# Reading a nanobody interface on a DUF6756 family protein

The starting design is a 117-residue nanobody that sits across two helices and the adjoining loops of its target, a DUF6756 family protein from a Pelagibius species. All structures and binding effects here are computed, not measured.

Target: MNTDLLANLRATVETLPAVKELESAKAQALVDNIAQKYVRDRGCIWWWENLAVAARTIDYGDSGAFGTIVKLTGPNPVVSLIVSDDEPEPWPVFKGPLSDVLHVVGEQWFFEYLLVDETENWCIFDTHHNRLVIAGDL

Starting nanobody: DVQLVESGGGVVQPGGSLRLSCVASGYSLSADIVGWYRQAPGKEREKVAHIIGWVFIFYADSAKGRFTISRDESKNTVYLQMNSLRPEDTAAYYCRARDNSGYDDYWGQGTLVTVSS

Folding the sequences together gives this model.
Amino acid sequence: MNTDLLANLRATVETLPAVKELESAKAQALVDNIAQKYVRDRGCIWWWENLAVAARTIDYGDSGAFGTIVKLTGPNPVVSLIVSDDEPEPWPVFKGPLSDVLHVVGEQWFFEYLLVDETENWCIFDTHHNRLVIAGDL
Amino acid sequence: DVQLVESGGGVVQPGGSLRLSCVASGYSLSADIVGWYRQAPGKEREKVAHIIGWVFIFYADSAKGRFTISRDESKNTVYLQMNSLRPEDTAAYYCRARDNSGYDDYWGQGTLVTVSS
């Protein structure tokens, strides 16, 4: 994990009381569950290229990545942010309302991440190539 | 390329109001984060207000309750309505638009706001 990225994420999260960093064991359990449910080869750097389930691909369009995410999820669900950052596991996880989570992401320079439904029914990968990849019921 | 042009700055008395405009020229604005920054003489540039995903709005503590950011999609324009202005709001105000990928990061040239009696 890039230590500058992690420090900047944590500094931003400190300003947002509704966002929490998950403890390592809980973060790992979430990541394990998502990998088991959706991913064919979890050793791969880009999980969205190695899904075990059918996935949707949606181009960002005029709304950009964040606007497209908001259109897909509706009005402000609680989500988990998994910070993969092109790094092998383990990955930090932050949980909170989508509005605050996108604020956390938007305060950083570019990094790889995925968003996960609070009940683990879907995940969204931002490919940073003008499209989202979506697995699960969304 | 997107060019951002701010307008609406000027000199106003304390307690007054101004509305700043930021127009994206040449192309439809497609950005993840759009908003306003300001820089007073001798100080670092600071966030004032921004729209994330064209839906979520955040204000700096200094702006809350006094400033309102909004968007007119048909005019490709973002506004900052500034009410109850104070001398400490005196600054150059800049519009910024960027995507989360970091490839597109545009700044306007700034518009000056002076609050004095």
């Amino acid at each position: 994990m890039n230590t500058d990225l992690l420090a900047n994420l944590r500094a931003t999260v400190e300003t947002l009381p509704a966002v929490k960093e998950l403890e390592s064991a809980k973060a790992q359990a979430l990541v394990d569950n998502i990998a088991q449910k959706y991913v064919r080869d979890r050793g791969c750097i880009w999980w969205w290229e190695n899904l075990a389930v059918a996935a949707r691909t949606i181009d960002y369009g005029d709304s950009g990545a964040f606007g497209t995410i908001v259109k897909l999820t509706g009005p402000n669900p609680v989500v988990s942010l998994i910070v993969s950052d092109d790094e092998p596991e383990p990955w930090p996880v932050f949980k909170g309302p989508l509005s605050d989570v996108l604020h956390v992401v938007g305060e950083q320079w570019f990094f790889e991440y995925l968003l996960v439904d609070e009940t683990e029914n879907w995940c969204i990968f931002d490919t940073h190539h003008n499209r989202l990849v979506i697995a699960g019921d969304l | 390329d997107v060019q951002l042009v701010e307008s609406g700055g000027g000199v106003v008395q304390p307690g007054g109001s101004l509305r700043l405009s930021c127009v994206a020229s040449g192309y439809s604005l497609s950005a993840d984060i759009v908003g306003w920054y300001r820089q007073a003489p001798g100080k670092e540039r600071e966030k004032v207000a921004h729209i994330i995903g064209w839906v979520f709005i955040f204000y700096a503590d200094s702006a809350k309750g006094r400033f309102t950011i909004s968007r007119d999609e048909s005019k490709n324009t973002v506004y900052l309505q500034m009410n109850s202005l104070r001398p400490e709001d005196t600054a150059a105000y800049y519009c910024r638009a960027r995507d989360n990928s970091g490839y597109d990061d545009y700044w306007g040239q700034g518009t000056l706001v002076t609050v004095s009696s």

Numbering is sequential along each chain, with no antibody scheme. In CDR1, Asp32 hydrogen-bonds to the target backbone at Ala65 and Phe66. CDR2 lays Ile52, Val55, Phe56 and Phe58 against the helices. Framework Lys47 forms a salt bridge with target Glu107, and CDR3 contributes Arg98 and Asn100. Each mutant is built on, and compared with, the best design so far, called the reference.

## Around target Phe66 and the helical face

The first mutant combines Ser30Asp, Ile52Val and Asn100Gln. Ser30 contacts target Gly61 and Asp62, Ile52 lies against target Phe66, Leu102 and His103, and Asn100 touches that same Phe66. When these replacements are modeled, the complex is stabilized, and all three enter the reference. Asp30 and Val52 touch less than their predecessors, while Gln100 adds packing on target Val105 and a hydrogen bond to target His128. The longer amide's reach may help, but its effect is not isolated.

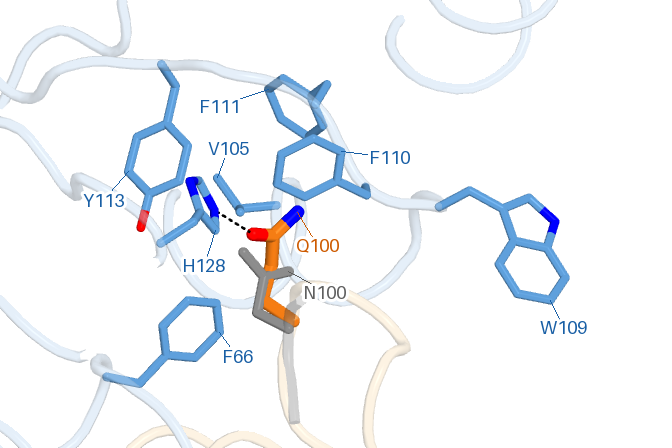
Asn100Gln, with the old side chain gray, the new one orange, and target residues including Phe66, Val105 and His128 blue. Dashes in these pictures mark polar contacts in a single prediction; some don't hold up in repeat predictions, and the text doesn't count them.

Asp32Val replaces the residue that packs against target Gly64 and Phe66 and bonds to the backbone there. Evaluated alone, it gives a far looser predicted binder than the reference. Val32 retains only the Phe66 packing, and the nanobody shifts. Target Ala65 and Phe66 begin a helix, where exposed backbone NH groups welcome a carboxylate, so Asp32 probably provides a cap that valine cannot.

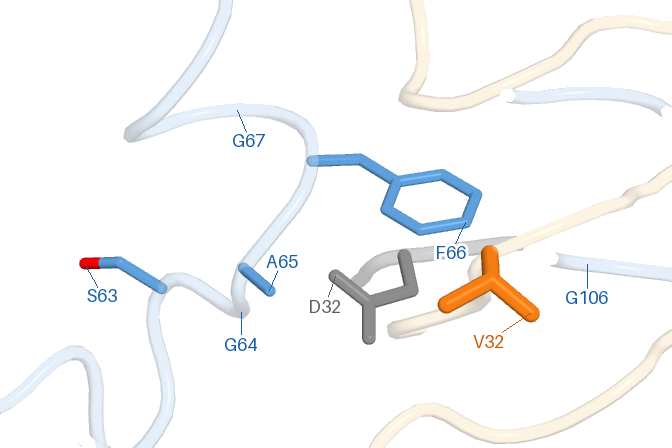
Asp32Val beside target Gly64, Ala65 and Phe66.

Next come Val55Leu, Phe58Arg and Ser101Val. Phe58 rests on target Ser99 and His103, while Val55 just grazes target Val70, and Ser101 target Phe110 and His128. With this set, predicted binding suffers badly. No reliable placement of the nanobody emerges, so contacts cannot identify the cause.

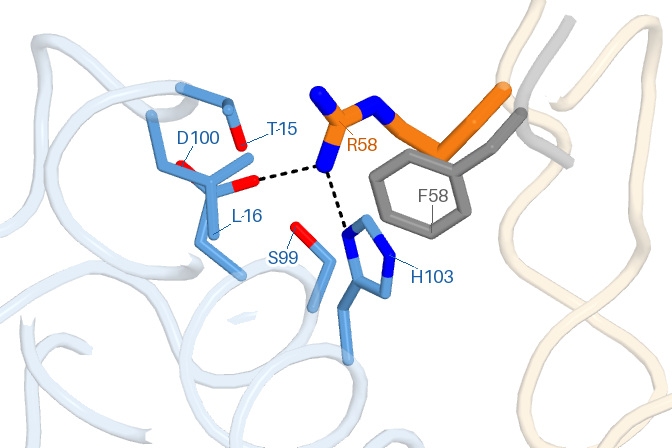
Phe58Arg with target Ser99, Asp100 and His103.

Ile33Tyr and Arg98His both concern target Gly106, which Ile33 packs against and whose backbone Arg98 hydrogen-bonds. If you make both, predicted binding goes down sharply. Tyr33 finds a hydrogen bond to target Glu107, but His98 hardly reaches the target. Either the lost backbone bond or tyrosine's bulk close to the helix could be responsible.

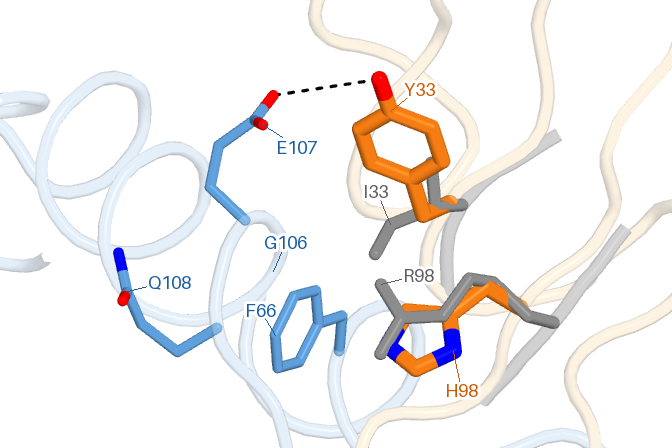
Arg98His and Ile33Tyr near target Gly106, Glu107 and Gln108.

Phe58Trp, Ser101Ala and Asp104Glu enlarge the ring on target Ser99 and His103 and alter the light contacts of Ser101 with target Phe110 and Asp104 with target Asp62. The computed outcome is a less stable complex. Ala101 packs against target Tyr60, but neither Trp58 nor Glu104 holds a lasting contact. Possibly the indole does not fit where the phenyl ring does.

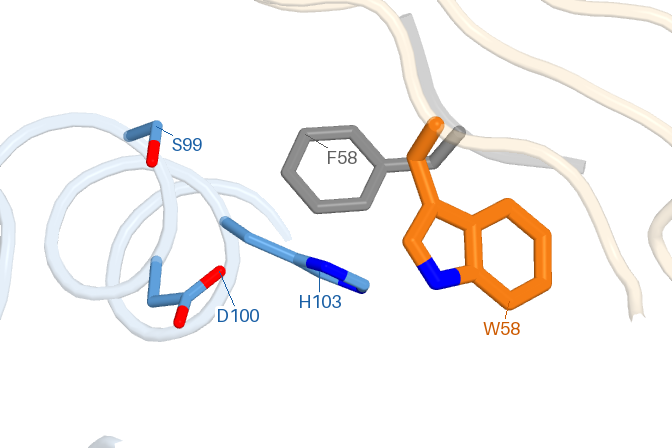
Phe58Trp with target Ser99, Asp100 and His103.

Tyr27His, Ala31Gly and Arg98Tyr come together. Tyr27 leans on target Ser63, Ala31 brushes it, and Arg98 bonds to target Gly106. Carrying these, the nanobody is predicted to be a much weaker binder. Its position on the target is too uncertain to suggest why.

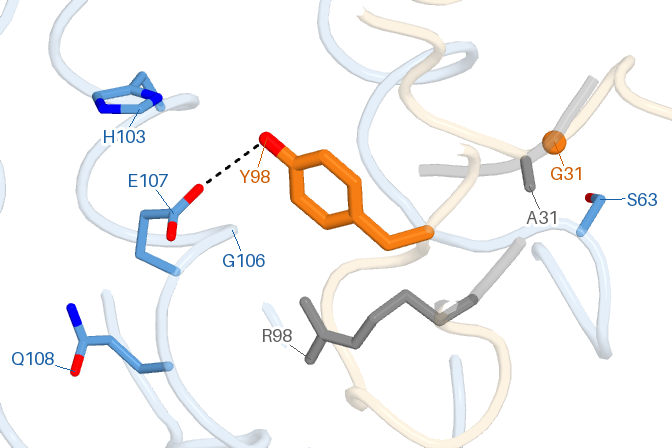
Arg98Tyr and Ala31Gly with target Ser63, Gly106 and Gln108.

Asp30Tyr and Phe56Leu change a marginal contact with target Ser63 and a ring nestled among target Val70, Asn76, Leu98 and Ser99, respectively. When the pair is modeled, the complex is greatly destabilized, with no dependable binding geometry. Leucine may fill that largely hydrophobic patch less well, though Tyr30 could equally be at fault.

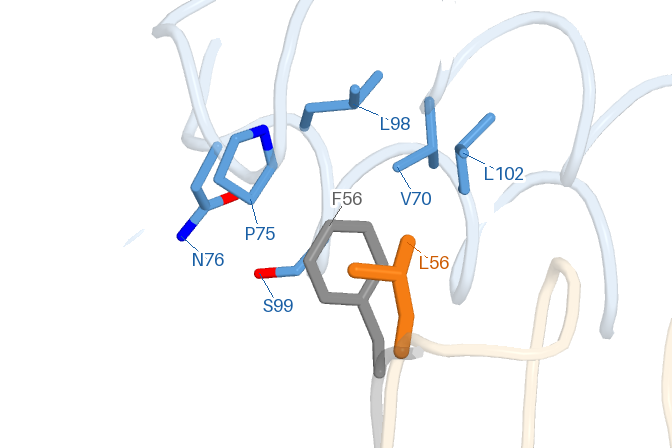
Phe56Leu among target Val70, Asn76, Leu98 and Ser99.

## The edges of the site

Tyr103Asn changes a CDR3 residue with no persistent target contact. The resulting nanobody is predicted to bind about as tightly as the reference, so the replacement is not adopted. Asn103 lies against target Trp109 and bonds to the backbone of target Phe110. Losses elsewhere, including the bond from Gln100 to target His128, may offset these gains.

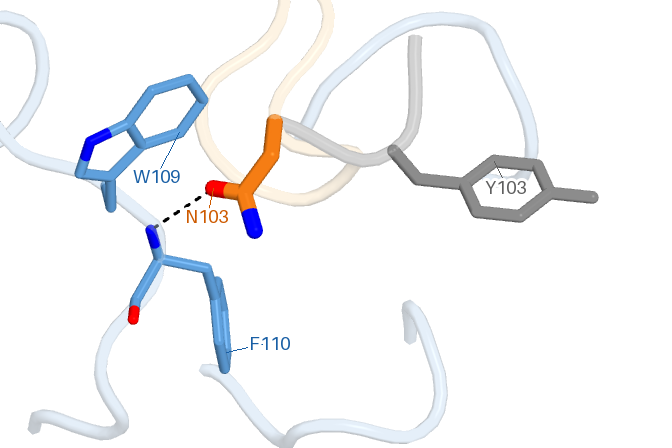
Tyr103Asn beside target Trp109 and Phe110.

Val52Tyr, Phe58Arg and Arg98Leu replace residues touching target Phe66 and Leu102, target Ser99 and His103, and target Gly106, respectively. Here, modeled binding suffers. Tyr52 hydrogen-bonds to target His103 and Glu107, and Arg58 forms a salt bridge with target Asp100, while Leu98 loses touch. Polar groups must shed water to pair up, so the new bonds may not repay what is lost.

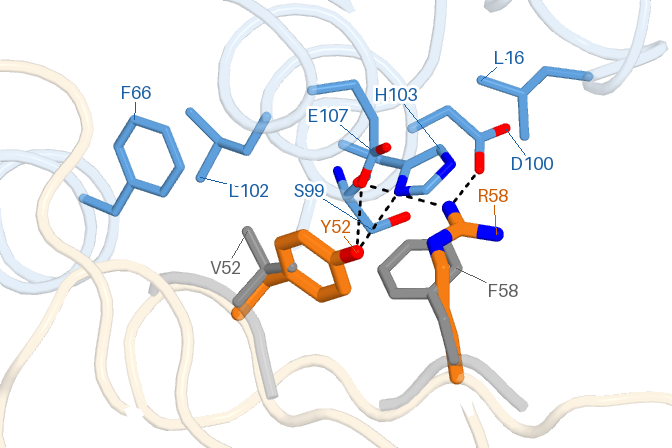
Phe58Arg and Val52Tyr with target Phe66, Asp100, His103 and Glu107.

## The target loop around Ser63

Asp32Trp, Ser101Phe and Asp104Gly alter the apparent helix cap and the faint CDR3 contacts with target Phe110, His128 and Asp62. If you make all three, expected binding goes down steeply. No convincing complex forms in the model. Tryptophan is bulky and cannot accept the capping hydrogen bonds, a plausible cause given Asp32Val.

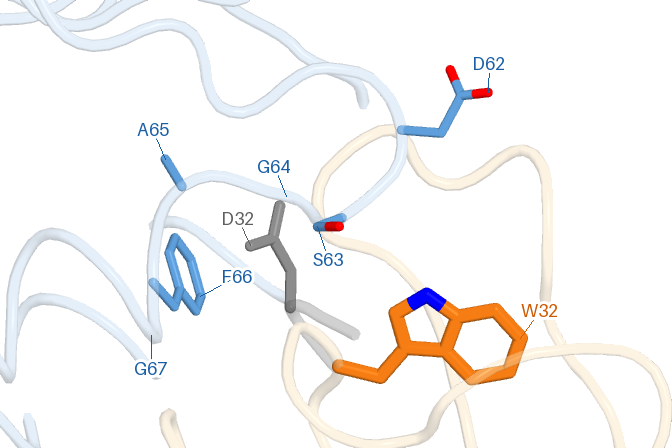
Asp32Trp beside the target stretch from Asp62 to Gly67.

Ala31Val and Asp32Gln change neighbors: Ala31 skims target Ser63, and Asp32 holds the backbone of target Ala65 and Phe66. The predicted outcome is a strongly destabilized complex, again without a trustworthy arrangement. Glutamine can accept hydrogen bonds, but may be too long or lack the needed charge, and Val31 may contribute.

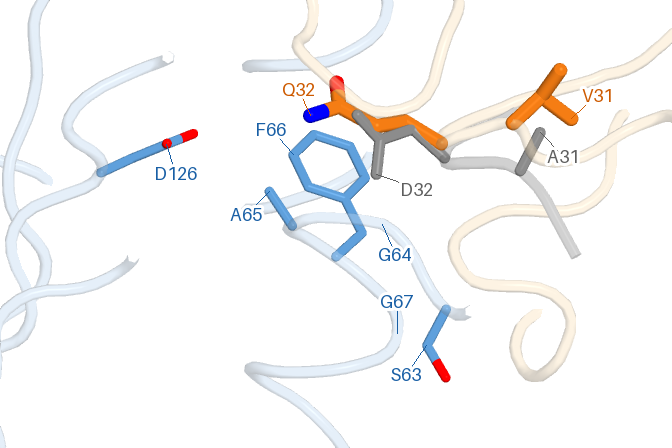
Asp32Gln and Ala31Val near target Ser63, Ala65 and Phe66.

Ala31Asp and Ser101Asp put carboxylates at two glancing contacts, one with target Ser63 and one with target Phe110 and His128. Carrying both, the nanobody is expected to bind more weakly than the reference. Asp31 still only skims the serine, and Asp101 packs against the phenylalanine. The contacts explain little, though repulsion from target Asp62 and Asp126 is conceivable.

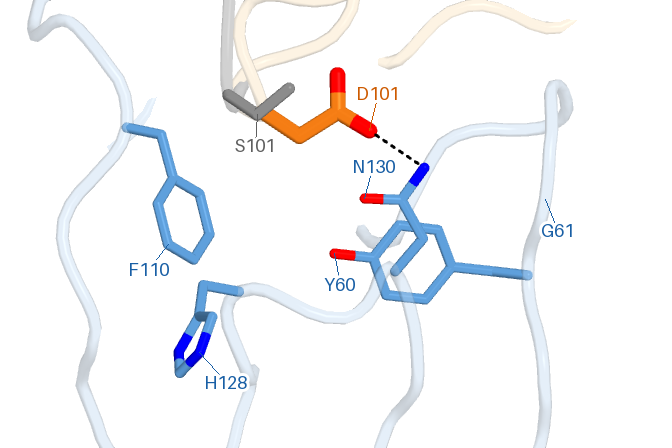
Ser101Asp with target Tyr60, Phe110, His128 and Asn130.

Asp99Tyr is paired with another try of Tyr103Asn. Asp99 lies at the fringe of target Asp62, Ser63 and Gly64, and Tyr103 has no regular partner. When both are modeled, the complex is stabilized, and this becomes the reference. Tyr99 packs against target Ser63 and Asn103 against target Trp109, while binder Asp30 gains hydrogen bonds to target Ser63 and Gly64. Since Tyr103Asn alone is predicted to be about neutral, Asp99Tyr seems to make the difference, by itself or with Asn103, perhaps by exchanging a charge near target Asp62 for packing surface.

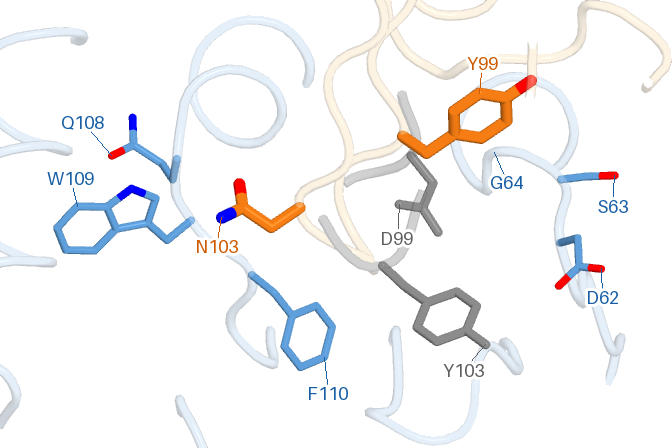
Asp99Tyr and Tyr103Asn with target Asp62, Ser63, Trp109 and Phe110.

Asp32Asn, Tyr99Trp and Ser101Phe act on the helix cap, the ring on target Ser63, and a serine now resting on target Tyr60 and Phe110. The result is a far looser predicted binder than the reference. Asn32 keeps the aspartate's contacts, but Trp99 and Phe101 scarcely engage, and Gln100 loses its bond to target Trp109. The missing charge may matter, or the larger rings may displace CDR3.

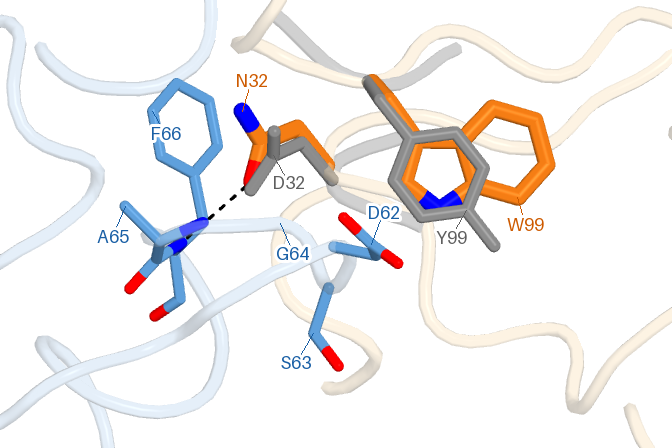
Asp32Asn and Tyr99Trp along target Asp62 to Phe66.

## Target Gly106 to Phe110 and the tip of CDR3

Ile33Tyr now comes with Asn103Ser. Ile33 sits on target Gly106, and Asn103 on target Trp109. For this pair, predicted binding suffers heavily. Ser103 keeps that packing and bonds to the backbone of target Phe110, Tyr33 again bonds to target Glu107, and Asp30 loses part of its hold on the target loop. Both Tyr33 mutants fare very poorly in the models, which suggests that the ring is a bad fit, although neither isolates it.

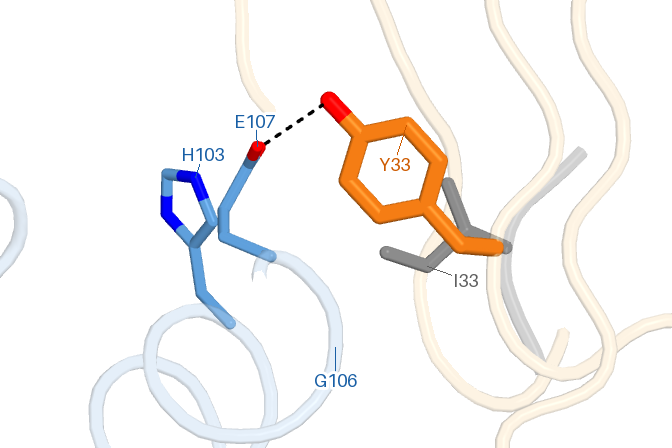
Ile33Tyr near target His103, Gly106 and Glu107.

Arg98Phe replaces a side chain that now hydrogen-bonds to the target backbone at Gly106 and Gln108. If you make this single replacement, predicted binding goes up, and it joins the reference. Phe98 packs against target Gln108 and Trp109, and binder Gln100 and Asp105 also close on that tryptophan. Covering the indole apparently outweighs losing the backbone bonds and a salt bridge from binder Arg96 to target Glu107. Histidine, tyrosine and leucine may fall short for lack of a flat, wholly nonpolar ring, or their companion replacements may mask a benefit.

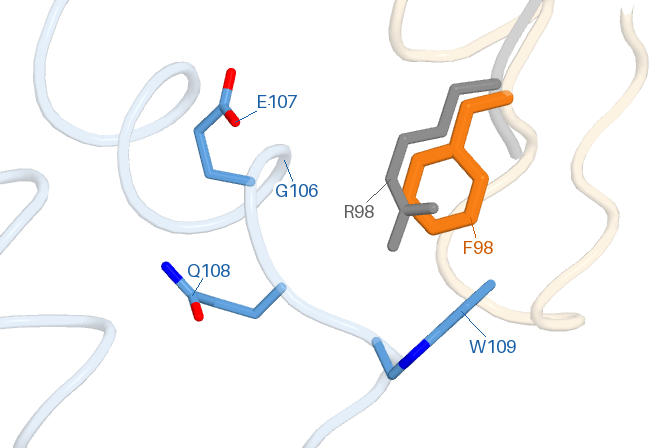
Arg98Phe with target Gly106, Gln108 and Trp109.

Trp54Gly, Ser101Gly and Gly102Arg are made together. Of the old residues only Ser101 keeps steady contact, with target Tyr60 and Phe110. The computed outcome is a more stable complex, and all three are kept. The Gly101 backbone hydrogen-bonds to target Asn130, Arg102 lies along target Asp62 and bonds to its backbone, and Gly54 stays clear. A flexible turn and a positive charge plausibly suit this acidic edge, but no one replacement can take the credit.

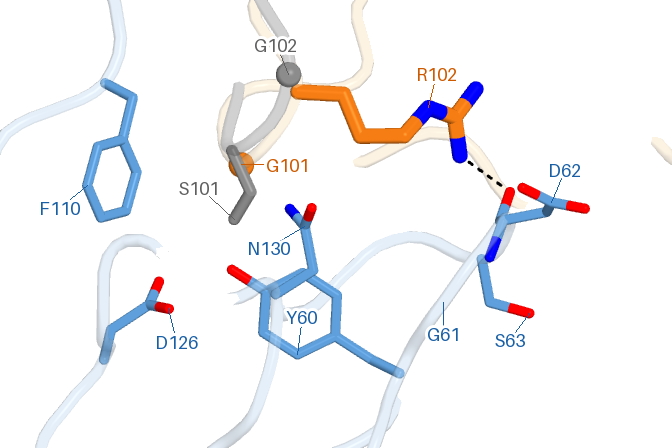
Ser101Gly and Gly102Arg with target Tyr60, Asp62, Phe110 and Asn130.

## The whole interface

That mutant is the best overall, predicted to bind far better than the start, with a confidently modeled interface. It carries Ser30Asp, Ile52Val, Trp54Gly, Arg98Phe, Asp99Tyr, Asn100Gln, Ser101Gly, Gly102Arg and Tyr103Asn.

Final nanobody: DVQLVESGGGVVQPGGSLRLSCVASGYSLDADIVGWYRQAPGKEREKVAHIVGGVFIFYADSAKGRFTISRDESKNTVYLQMNSLRPEDTAAYYCRAFYQGRNDDYWGQGTLVTVSS

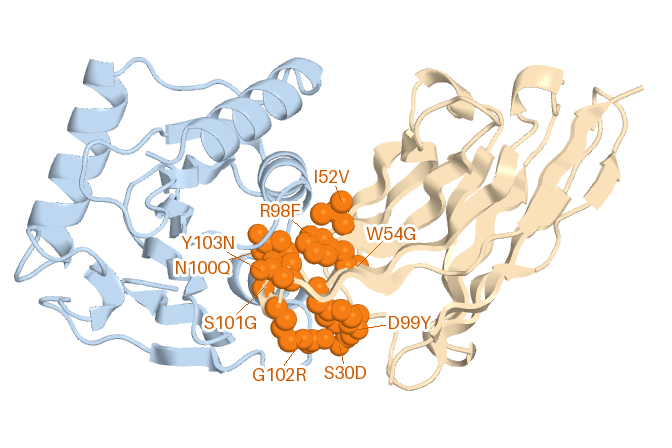
The final complex, with the target pale blue, the nanobody pale orange, and side chains that differ from the start as orange spheres.

The predictions favor a short carboxylate at binder position 32, facing the helix that begins at target Ala65, and a phenyl ring at binder position 98 against target Gln108 and Trp109. Single replacements support both preferences.

The rest is inferred from combinations. Along the helices, the models favor compact hydrophobic residues at binder positions 33 and 52 and phenylalanines at 56 and 58, with the unvaried Lys47 paired to target Glu107. Along the loops, they favor Asp30 and Tyr99 at target Ser63, the amides of Gln100 and Asn103 on the target backbone from Gln108 to Phe110, and Gly101 followed by Arg102 near target Asp62.

They argue against replacing Asp32 and, less firmly, against tyrosine at binder position 33, bulk at 101, or acidic side chains at 99 and 101. They also discourage trading established packing for polar contacts on the helical face, where several mutants gain hydrogen bonds and still lose predicted affinity.